# Recognition around a loop tryptophan: a minibinder against a Dabb family protein

A tryptophan is the most distinctive residue of this site. It lies in a loop of a Dabb family protein from Actinomycetes, beside a helix that presents an arginine and a lysine. The binder is a 90-residue helical minibinder. Every structure and every outcome below was computed; no laboratory measurement of affinity stands behind them.

Target sequence: MSIRHIVLFKFRSGVTWADPRVAEAARMSKSHGQHIDEIQEWWAGPDVYRRDNSYDFAVMGLFADHDALSRYQAHPHHQKGTVLWRELATWIVLDLDEERARQETS

Starting design: SKEEIEDIKEYFDAVQRSKPAPSKEELRQSAEVWKKLYPSISMIEILEIALERAEEALKNAEEEGASEERIEAIKNDVEIFKELLEEEKQ

Backbone model:
């Protein structure tokens, strides 16, 4: 079962995109797709719509199975990202069954 | 590289969408981080990208009829980036 991994980040009080630590954290997260072999597809970027209930940043990845996702979570490059984000944001996670969640579009 | 330039543009576009308006020191430190992350791109080039993005945001805000408060905030960022560029060229 392929897993679509989704993480939404919300900045802590007082943290904005202008905080230089955010630039470093966002760049680290964007780079995971080039450094972690378990990642099959990778998306990372800021929210662009900015509604009242918007989060600030998101990553989304595709993994071959649960074991691949577990190795990604333990990967040193992923942990560098976690260290940077821990002081800047909280986050929520959702993991989908990729094949069952995918819907046809016109 | 082209990808590195797009990352810098995306970041400064996100800054322009943020509130409250950033300080000059915050913007300087952000540019310094990008210089560290992408050493082949000069501080002058990073600040030119940041200025271009702020000027584009200002043009769009004026065309869309954004609030006076938002327009003034973007104008302030434009002036900050012009100041930082002048300092870097000295």
């Amino acid at each position: 079962m392929s897993i679509r991994h989704i993480v939404l980040f919300k900045f802590r009080s007082g943290v904005t995109w202008a905080d230089p630590r955010v630039a470093e954290a966002a760049r680290m997260s964007k780079s995971h797709g080039q450094h972690i072999d378990e990642i099959q597809e990778w998306w990372a970027g800021p929210d662009v719509y900015r509604r009242d209930n918007s989060y600030d940043f998101a990553v989304m990845g595709l993994f071959a199975d649960h074991d691949a996702l577990s190795r990604y979570q333990a990967h040193p490059h992923h942990q560098k990202g976690t260290v940077l984000w821990r002081e800047l944001a909280t986050w929520i996670v959702l993991d989908l069954d990729e094949e069952r969640a995918r819907q046809e579009t016109s | 590289s082209k990808e590195e330039i797009e990352d810098i543009k995306e970041y400064f576009d996100a800054v322009q969408r943020s509130k409250p308006a950033p300080s000059k020191e915050e913007l300087r430190q952000s540019a310094e981080v990008w210089k560290k992350l992408y050493p082949s791109i000069s501080m002058i080039e990073i600040l030119e990208i940041a200025l271009e993005r702020a000027e584009e945001a200002l043009k769009n805000a004026e065309e869309e009829g954004a609030s006076e408060e938002r327009i003034e905030a973007i104008k302030n960022d434009v002036e900050i980036f012009k100041e930082l560029l002048e300092e870097e060229k000295q």

The tryptophan is the target's Trp17. In the starting model, the binder's first helix crossed it with Tyr11, Ala14 and Val15, while Glu10 formed a salt bridge with the target's Lys30. The second helix lay along the target's Pro20, Ala23 and Arg27. Each candidate below was compared with the working design, meaning the best design up to that point.

## Tyr11Arg

The first candidate replaced Tyr11, in the middle of the binder's first helix, with arginine. Predicted affinity fell sharply, and the starting design stayed in place. Tyr11 had packed on the target's Trp17 and Ala23 and hydrogen-bonded to the backbone of Trp17. With arginine, the modelling gave no dependable pose, so no new contacts can be read. A likely reason is the loss of an aromatic ring beside Trp17.

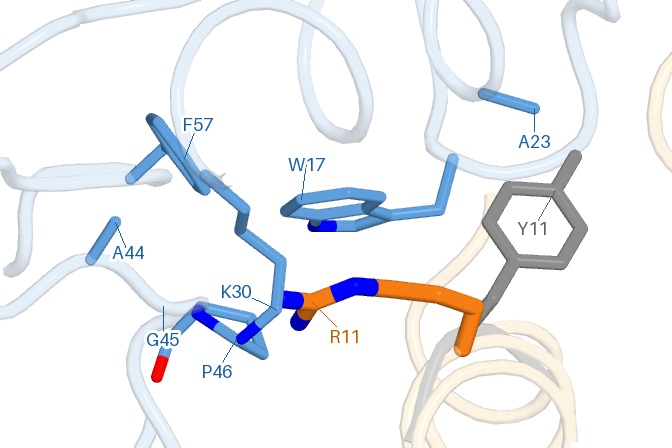
Tyr11Arg laid onto the earlier design's pose, with the old side chain in gray, the new one in orange and target residues, including Trp17, Ala23 and Lys30, in blue. In every panel, a dashed line is a polar contact in that particular model; the discussion ignores those that don't recur across predictions.

## Tyr11Arg with Arg17Glu

This candidate paired the same arginine with a second mutation, Arg17Glu, near the end of the first helix. The complex was again predicted to bind far more weakly, and the working design was unchanged. Arg17 had packed on the target's Val48 and Arg50. Neither new side chain could be placed reliably. Because Tyr11Arg had already failed in the calculation alone, the pair says little about Arg17Glu itself.

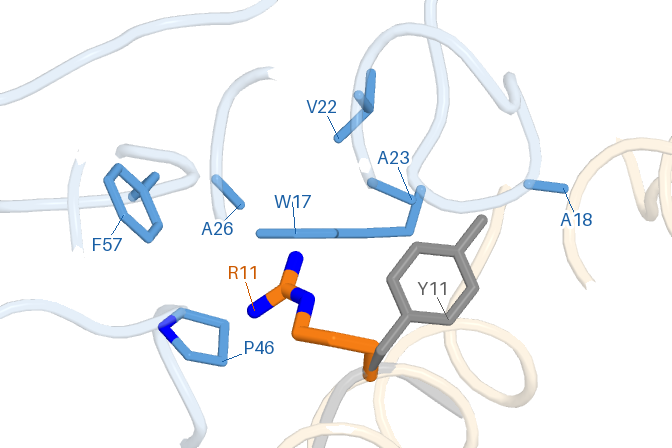
Tyr11Arg from the paired candidate, laid onto the earlier design's pose near the target's Trp17, Ala18 and Ala23.

## Glu26Met with Gln29Glu

Two mutations on the second helix came together here, and predicted affinity increased. Both were carried forward. Glu26 had made only slight contact with the target's Ala18, whereas Met26 packed against Ala18 and Asp19. Position 29 kept its packing on the target's Pro20 through the change. The longer reach of Met26's nonpolar side chain may have helped, but the two mutations were not separated.

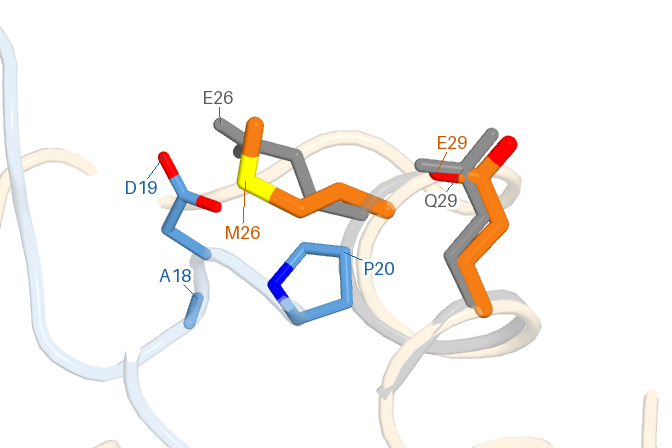
Glu26Met and Gln29Glu beside the target's Ala18, Asp19 and Pro20.

## Val33Thr

Val33, farther along the second helix, became threonine. The mutation was favored by the calculation and joined the working design. Valine had packed on the target's Pro20 and Glu24; threonine touched Pro20, Ala23 and Glu24 only lightly. Elsewhere, Tyr11 gained a hydrogen bond to the backbone of Ala18, while the binder's Asp7 lost its packing on Lys30. A polar side chain may sit more comfortably near the charged Glu24, though fewer firm contacts at position 33 make this a tentative reading.

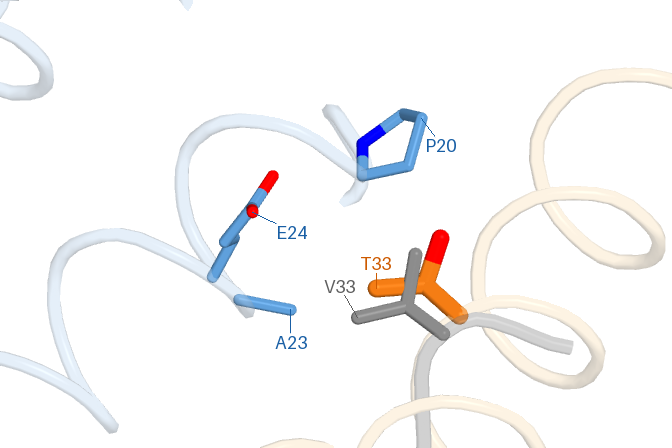
Val33Thr near the target's Pro20, Ala23 and Glu24.

## Glu29Tyr

The glutamate recently introduced at position 29 was exchanged for tyrosine. This was predicted to destabilize the complex severely, so Glu29 remained. Both side chains packed on the target's Pro20, and the contacts therefore do not explain the drop. Tyrosine's bulk is one possible cause.

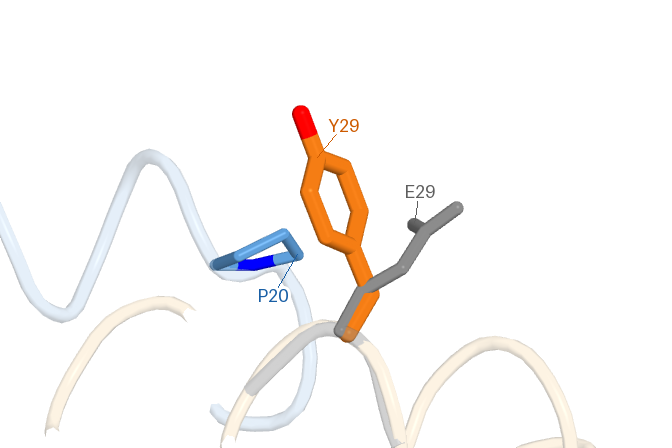
Glu29Tyr beside the target's Pro20.

## Ser18Glu with Ile49Leu

Ser18 lies in the loop after the first helix, and Ile49 lies in the third helix, away from the target. Changing both left predicted affinity essentially where it was, and neither mutation was kept. Ser18 had only grazed Trp17. Glu18 packed on the target's Thr16 and Trp17 and hydrogen-bonded to the backbone of Trp17, but it also came close to Asp56, another negative charge. That repulsion may have offset the new contacts. Position 49 had no steady target contact before or after.

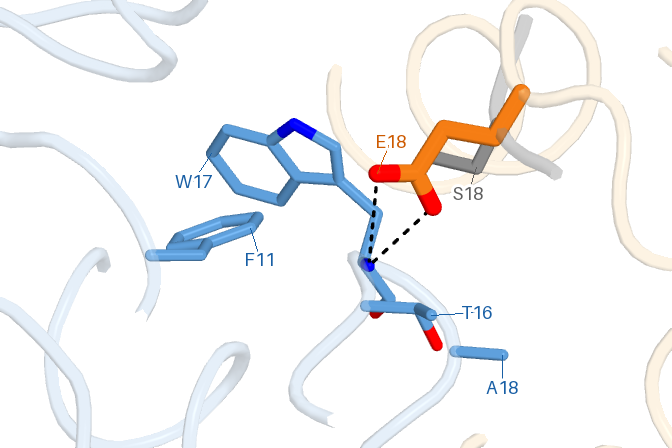
Ser18Glu near the target's Phe11, Thr16, Trp17 and Ala18.

## Asp7Phe with Leu37Val

One mutation fell early in the first helix and the other near the end of the second. Together they made no clear difference to predicted affinity, and the working design stood. Asp7 had made slight contact with Lys30; Phe7 packed on the target's Ala26, Arg27 and Lys30. Val37 kept leucine's packing on Arg27. Meanwhile, Glu10 lost its salt bridge with Lys30, and Tyr11 lost its hydrogen bond to the backbone of Ala18. The added nonpolar packing was perhaps balanced by these polar losses.

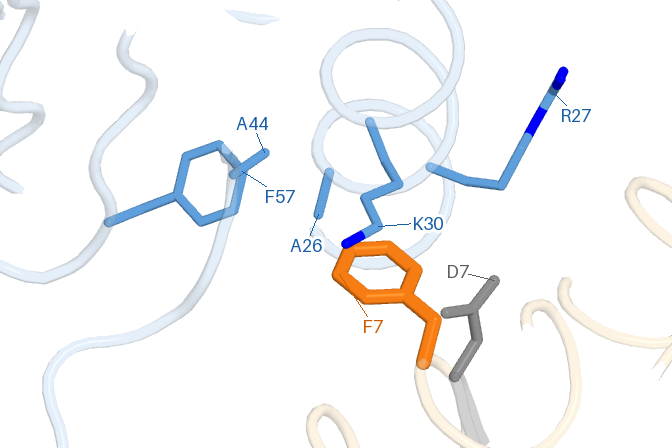
Asp7Phe near the target's Ala26, Arg27 and Lys30.

## Glu10Ile

Glu10, on the first helix, was replaced with isoleucine. Predicted affinity decreased, and Glu10 was retained. Isoleucine preserved the packing on the target's Pro46 but could not form the salt bridge with Lys30. The binder's Asp7 formed one instead, yet Tyr11 lost its hydrogen bond to the backbone of Ala18 and Glu29 its packing on Pro20. Losing the negative charge at position 10 is the simplest explanation.

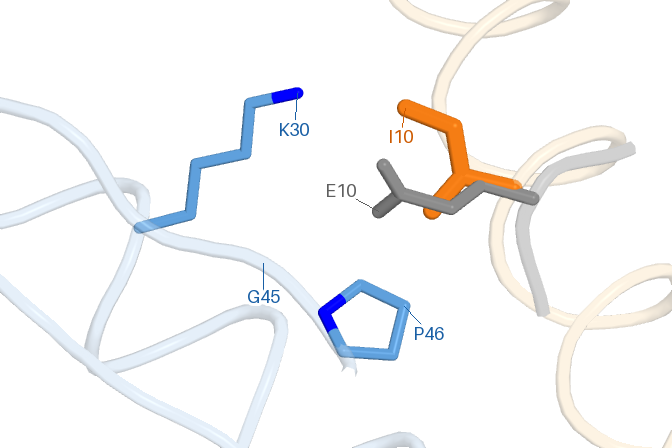
Glu10Ile near the target's Lys30, Gly45 and Pro46.

## Ser30Thr with Leu37Phe

Both mutations were on the second helix. The pair was predicted to bind more weakly, and it was set aside. Thr30 kept serine's hydrogen bond to the backbone of Ala18, and Phe37 extended leucine's packing on Arg27 to Ala23 and Glu24. The binder's Trp34, however, lost its packing on Ala23. The larger Phe37 may have crowded Trp34, but the contacts are mixed and do not settle the matter.

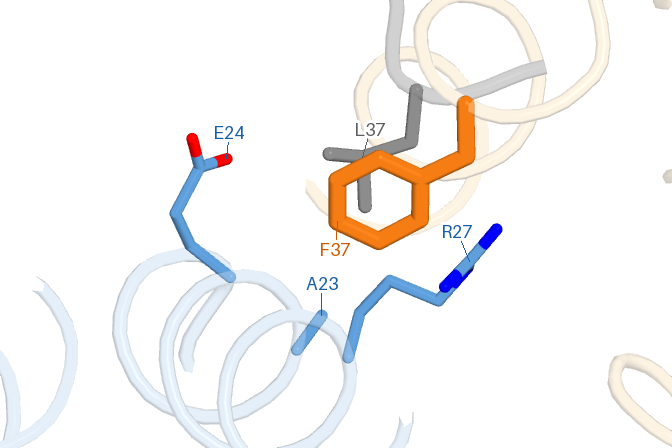
Leu37Phe near the target's Ala23, Glu24 and Arg27.

## Pro20Tyr with Asp77Asn

The binder's own Pro20, in the loop between the first two helices, became tyrosine, while Asp77 in the fourth helix became asparagine. The calculation found no meaningful change, and neither was adopted. Pro20 had scarcely met the target's Thr16; Tyr20 packed on it. Asp77 had no steady target contact in either form. Tyr11 again lost its hydrogen bond to the backbone of Ala18, which may have balanced the gain at Thr16.

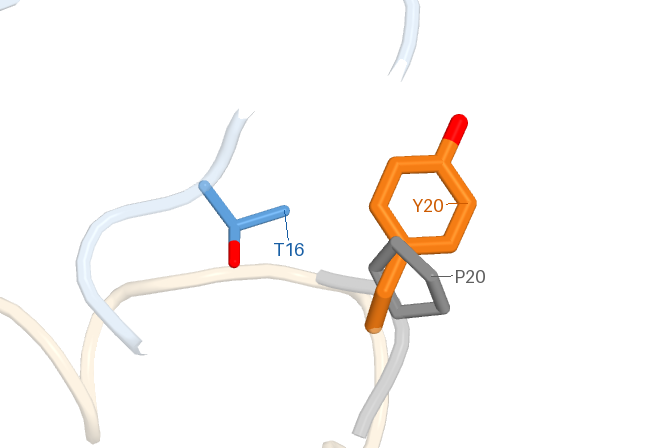
The binder's Pro20Tyr beside the target's Thr16.

## Asp77Asn

Next, the fourth-helix mutation was tried alone. Predicted affinity held steady, and the working design did not change. Position 77 still had no steady contact with the target. Thr33 packed on the target's Pro20, while Tyr11 lost its hydrogen bond to the backbone of Ala18. Since this candidate and the previous one fared alike, Tyr20 brought no visible benefit of its own.

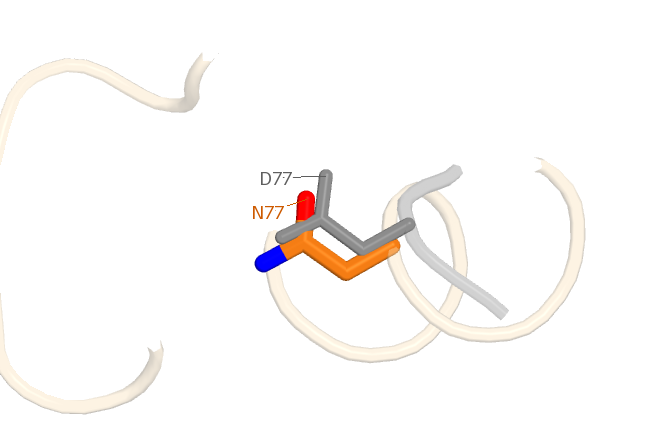
Asp77Asn, with no target residue close enough to be drawn.

## Ser18Glu with Lys19Pro

Glutamate returned at position 18, this time with proline at the neighboring loop position. The combination was predicted to bind more tightly, and both mutations entered the working design. Glu18 made the same contacts as before: packing on Thr16 and Trp17, a hydrogen bond to the backbone of Trp17, and an unfavorable approach to Asp56. Lys19 had only brushed Thr16, and Pro19 had no steady contact. Proline may have helped by stiffening the loop, although its effect was never tested alone.

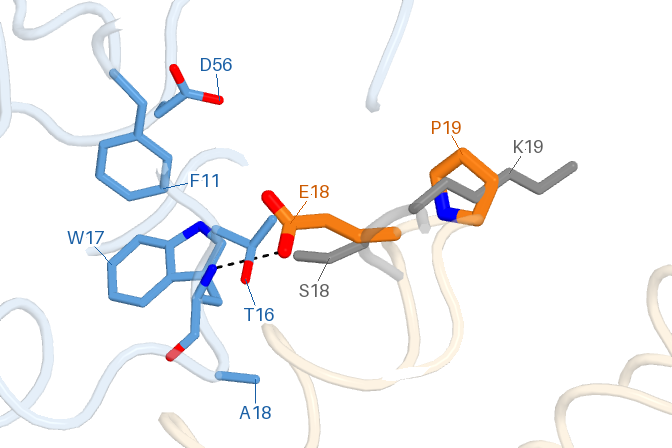
Ser18Glu and Lys19Pro near the target's Thr16, Trp17, Ala18 and Asp56.

## Ala14Tyr with Glu29Met

Ala14, on the first helix, became tyrosine as Glu29, on the second, became methionine. Predicted affinity dropped steeply, and both original residues stayed. Ala14 had packed on the target's Trp17 and Pro46, and Glu29 on Pro20. No trustworthy pose emerged for the new pair. Tyrosine may be too large for the space alanine filled, but the fault cannot be assigned to either mutation.

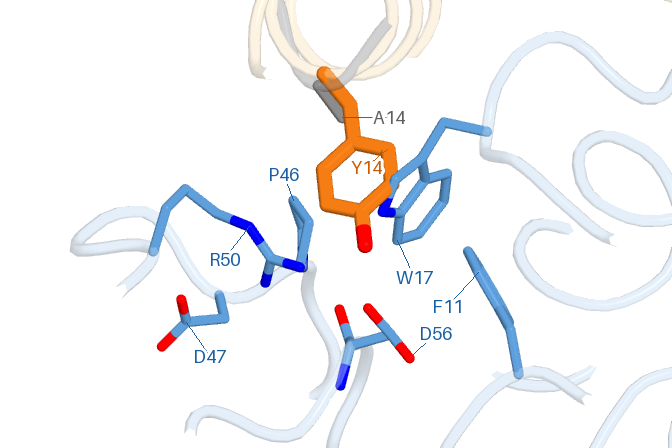
Ala14Tyr laid onto the earlier design's pose near the target's Trp17, Pro46 and Asp47.

## Ser40Gly

Ser40, in the loop after the second helix, was changed to glycine. The complex was predicted to be greatly destabilized, and serine was kept. Neither residue had a steady target contact, so the interface offers no direct explanation. Glycine's extra backbone freedom may have loosened the loop.

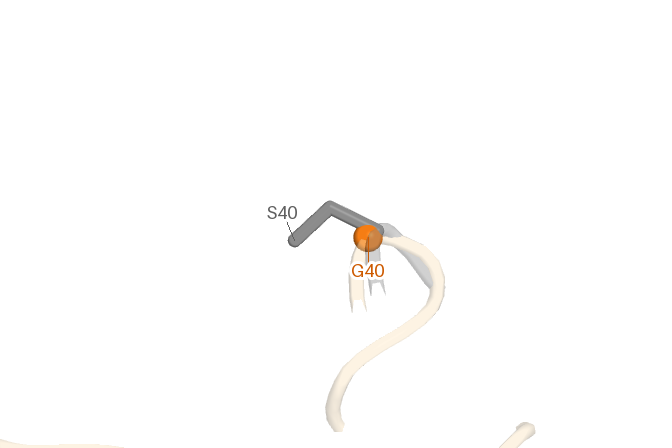
Ser40Gly, with no target residue close enough to be drawn.

## Glu10Val with Tyr11Leu

Two adjacent first-helix residues became nonpolar together. The calculation strongly disfavored the pair, and the working design was left alone. Glu10 had bridged to Lys30 and packed on Pro46; Tyr11 had packed on Trp17 and Ala23 and hydrogen-bonded to the backbone of Trp17 and Ala18. No reliable pose replaced that arrangement. Neither valine nor leucine can supply the lost charge or side-chain hydrogen bonds, though their separate shares are unknown.

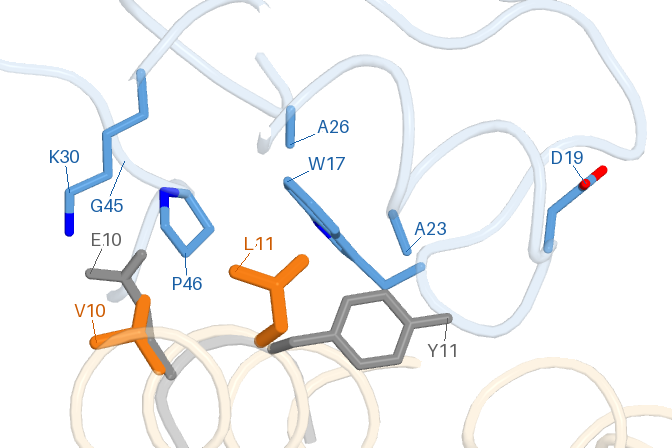
Glu10Val and Tyr11Leu near the target's Trp17, Ala23, Lys30 and Pro46.

## Arg17Phe with Glu18Leu

The last candidate changed the end of the first helix and the start of the following loop. Predicted affinity fell heavily, and neither mutation was accepted. Arg17 had packed on Val48 and Arg50, while Glu18 had packed on Thr16 and Trp17 and hydrogen-bonded to the latter's backbone. The new side chains had no dependable pose. Leucine cannot replace glutamate's side-chain hydrogen bond, but the loss cannot be pinned on one position.

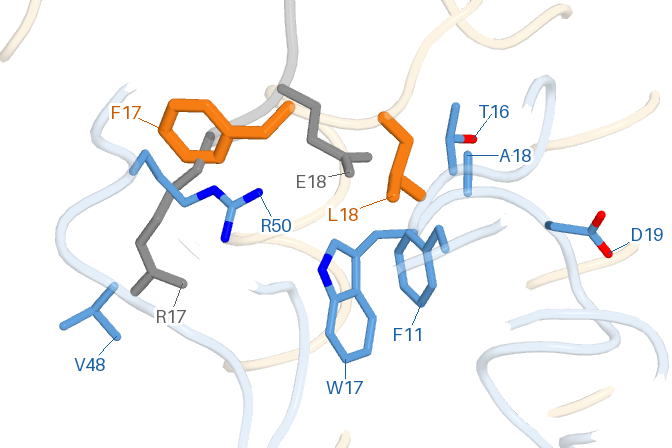
Arg17Phe and Glu18Leu laid onto the earlier design's pose near the target's Thr16, Trp17, Val48 and Arg50.

## The final design

The best design carried Ser18Glu, Lys19Pro, Glu26Met, Gln29Glu and Val33Thr. It was predicted to bind far more tightly than the starting design.

Final design: SKEEIEDIKEYFDAVQREPPAPSKEMLRESAETWKKLYPSISMIEILEIALERAEEALKNAEEEGASEERIEAIKNDVEIFKELLEEEKQ

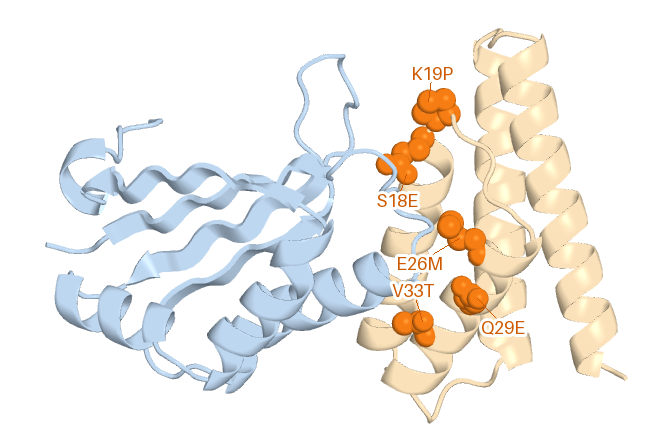
The whole final complex, with the target in pale blue, the binder in pale orange and the side chains changed from the start as orange spheres.

## What this target wants from a binder

The predictions favor a first helix that keeps tyrosine at position 11, where an aromatic ring meets Trp17 and Ala23 and the side chain can hydrogen-bond to the loop backbone. They favor a negative charge at position 10 to face Lys30. Alanine fits at position 14; tyrosine there looks risky, though it was tried only alongside another mutation. Arg17 is best kept until it is tested alone.

In the following loop, Glu18 with Pro19 was favored, despite the nearby Asp56; Glu18 without Pro19 showed no gain. On the second helix, the predictions favor Met26 and Glu29 as a pair, threonine at position 33, and a hydroxyl at position 30 to reach the backbone of Ala18. Tyrosine at position 29 is best avoided, and phenylalanine at position 37 is doubtful. Ser40 deserves protection even without touching the target. Above all, added contact was not reliably added predicted affinity: Tyr20 and Phe7 both gained packing without a clear benefit.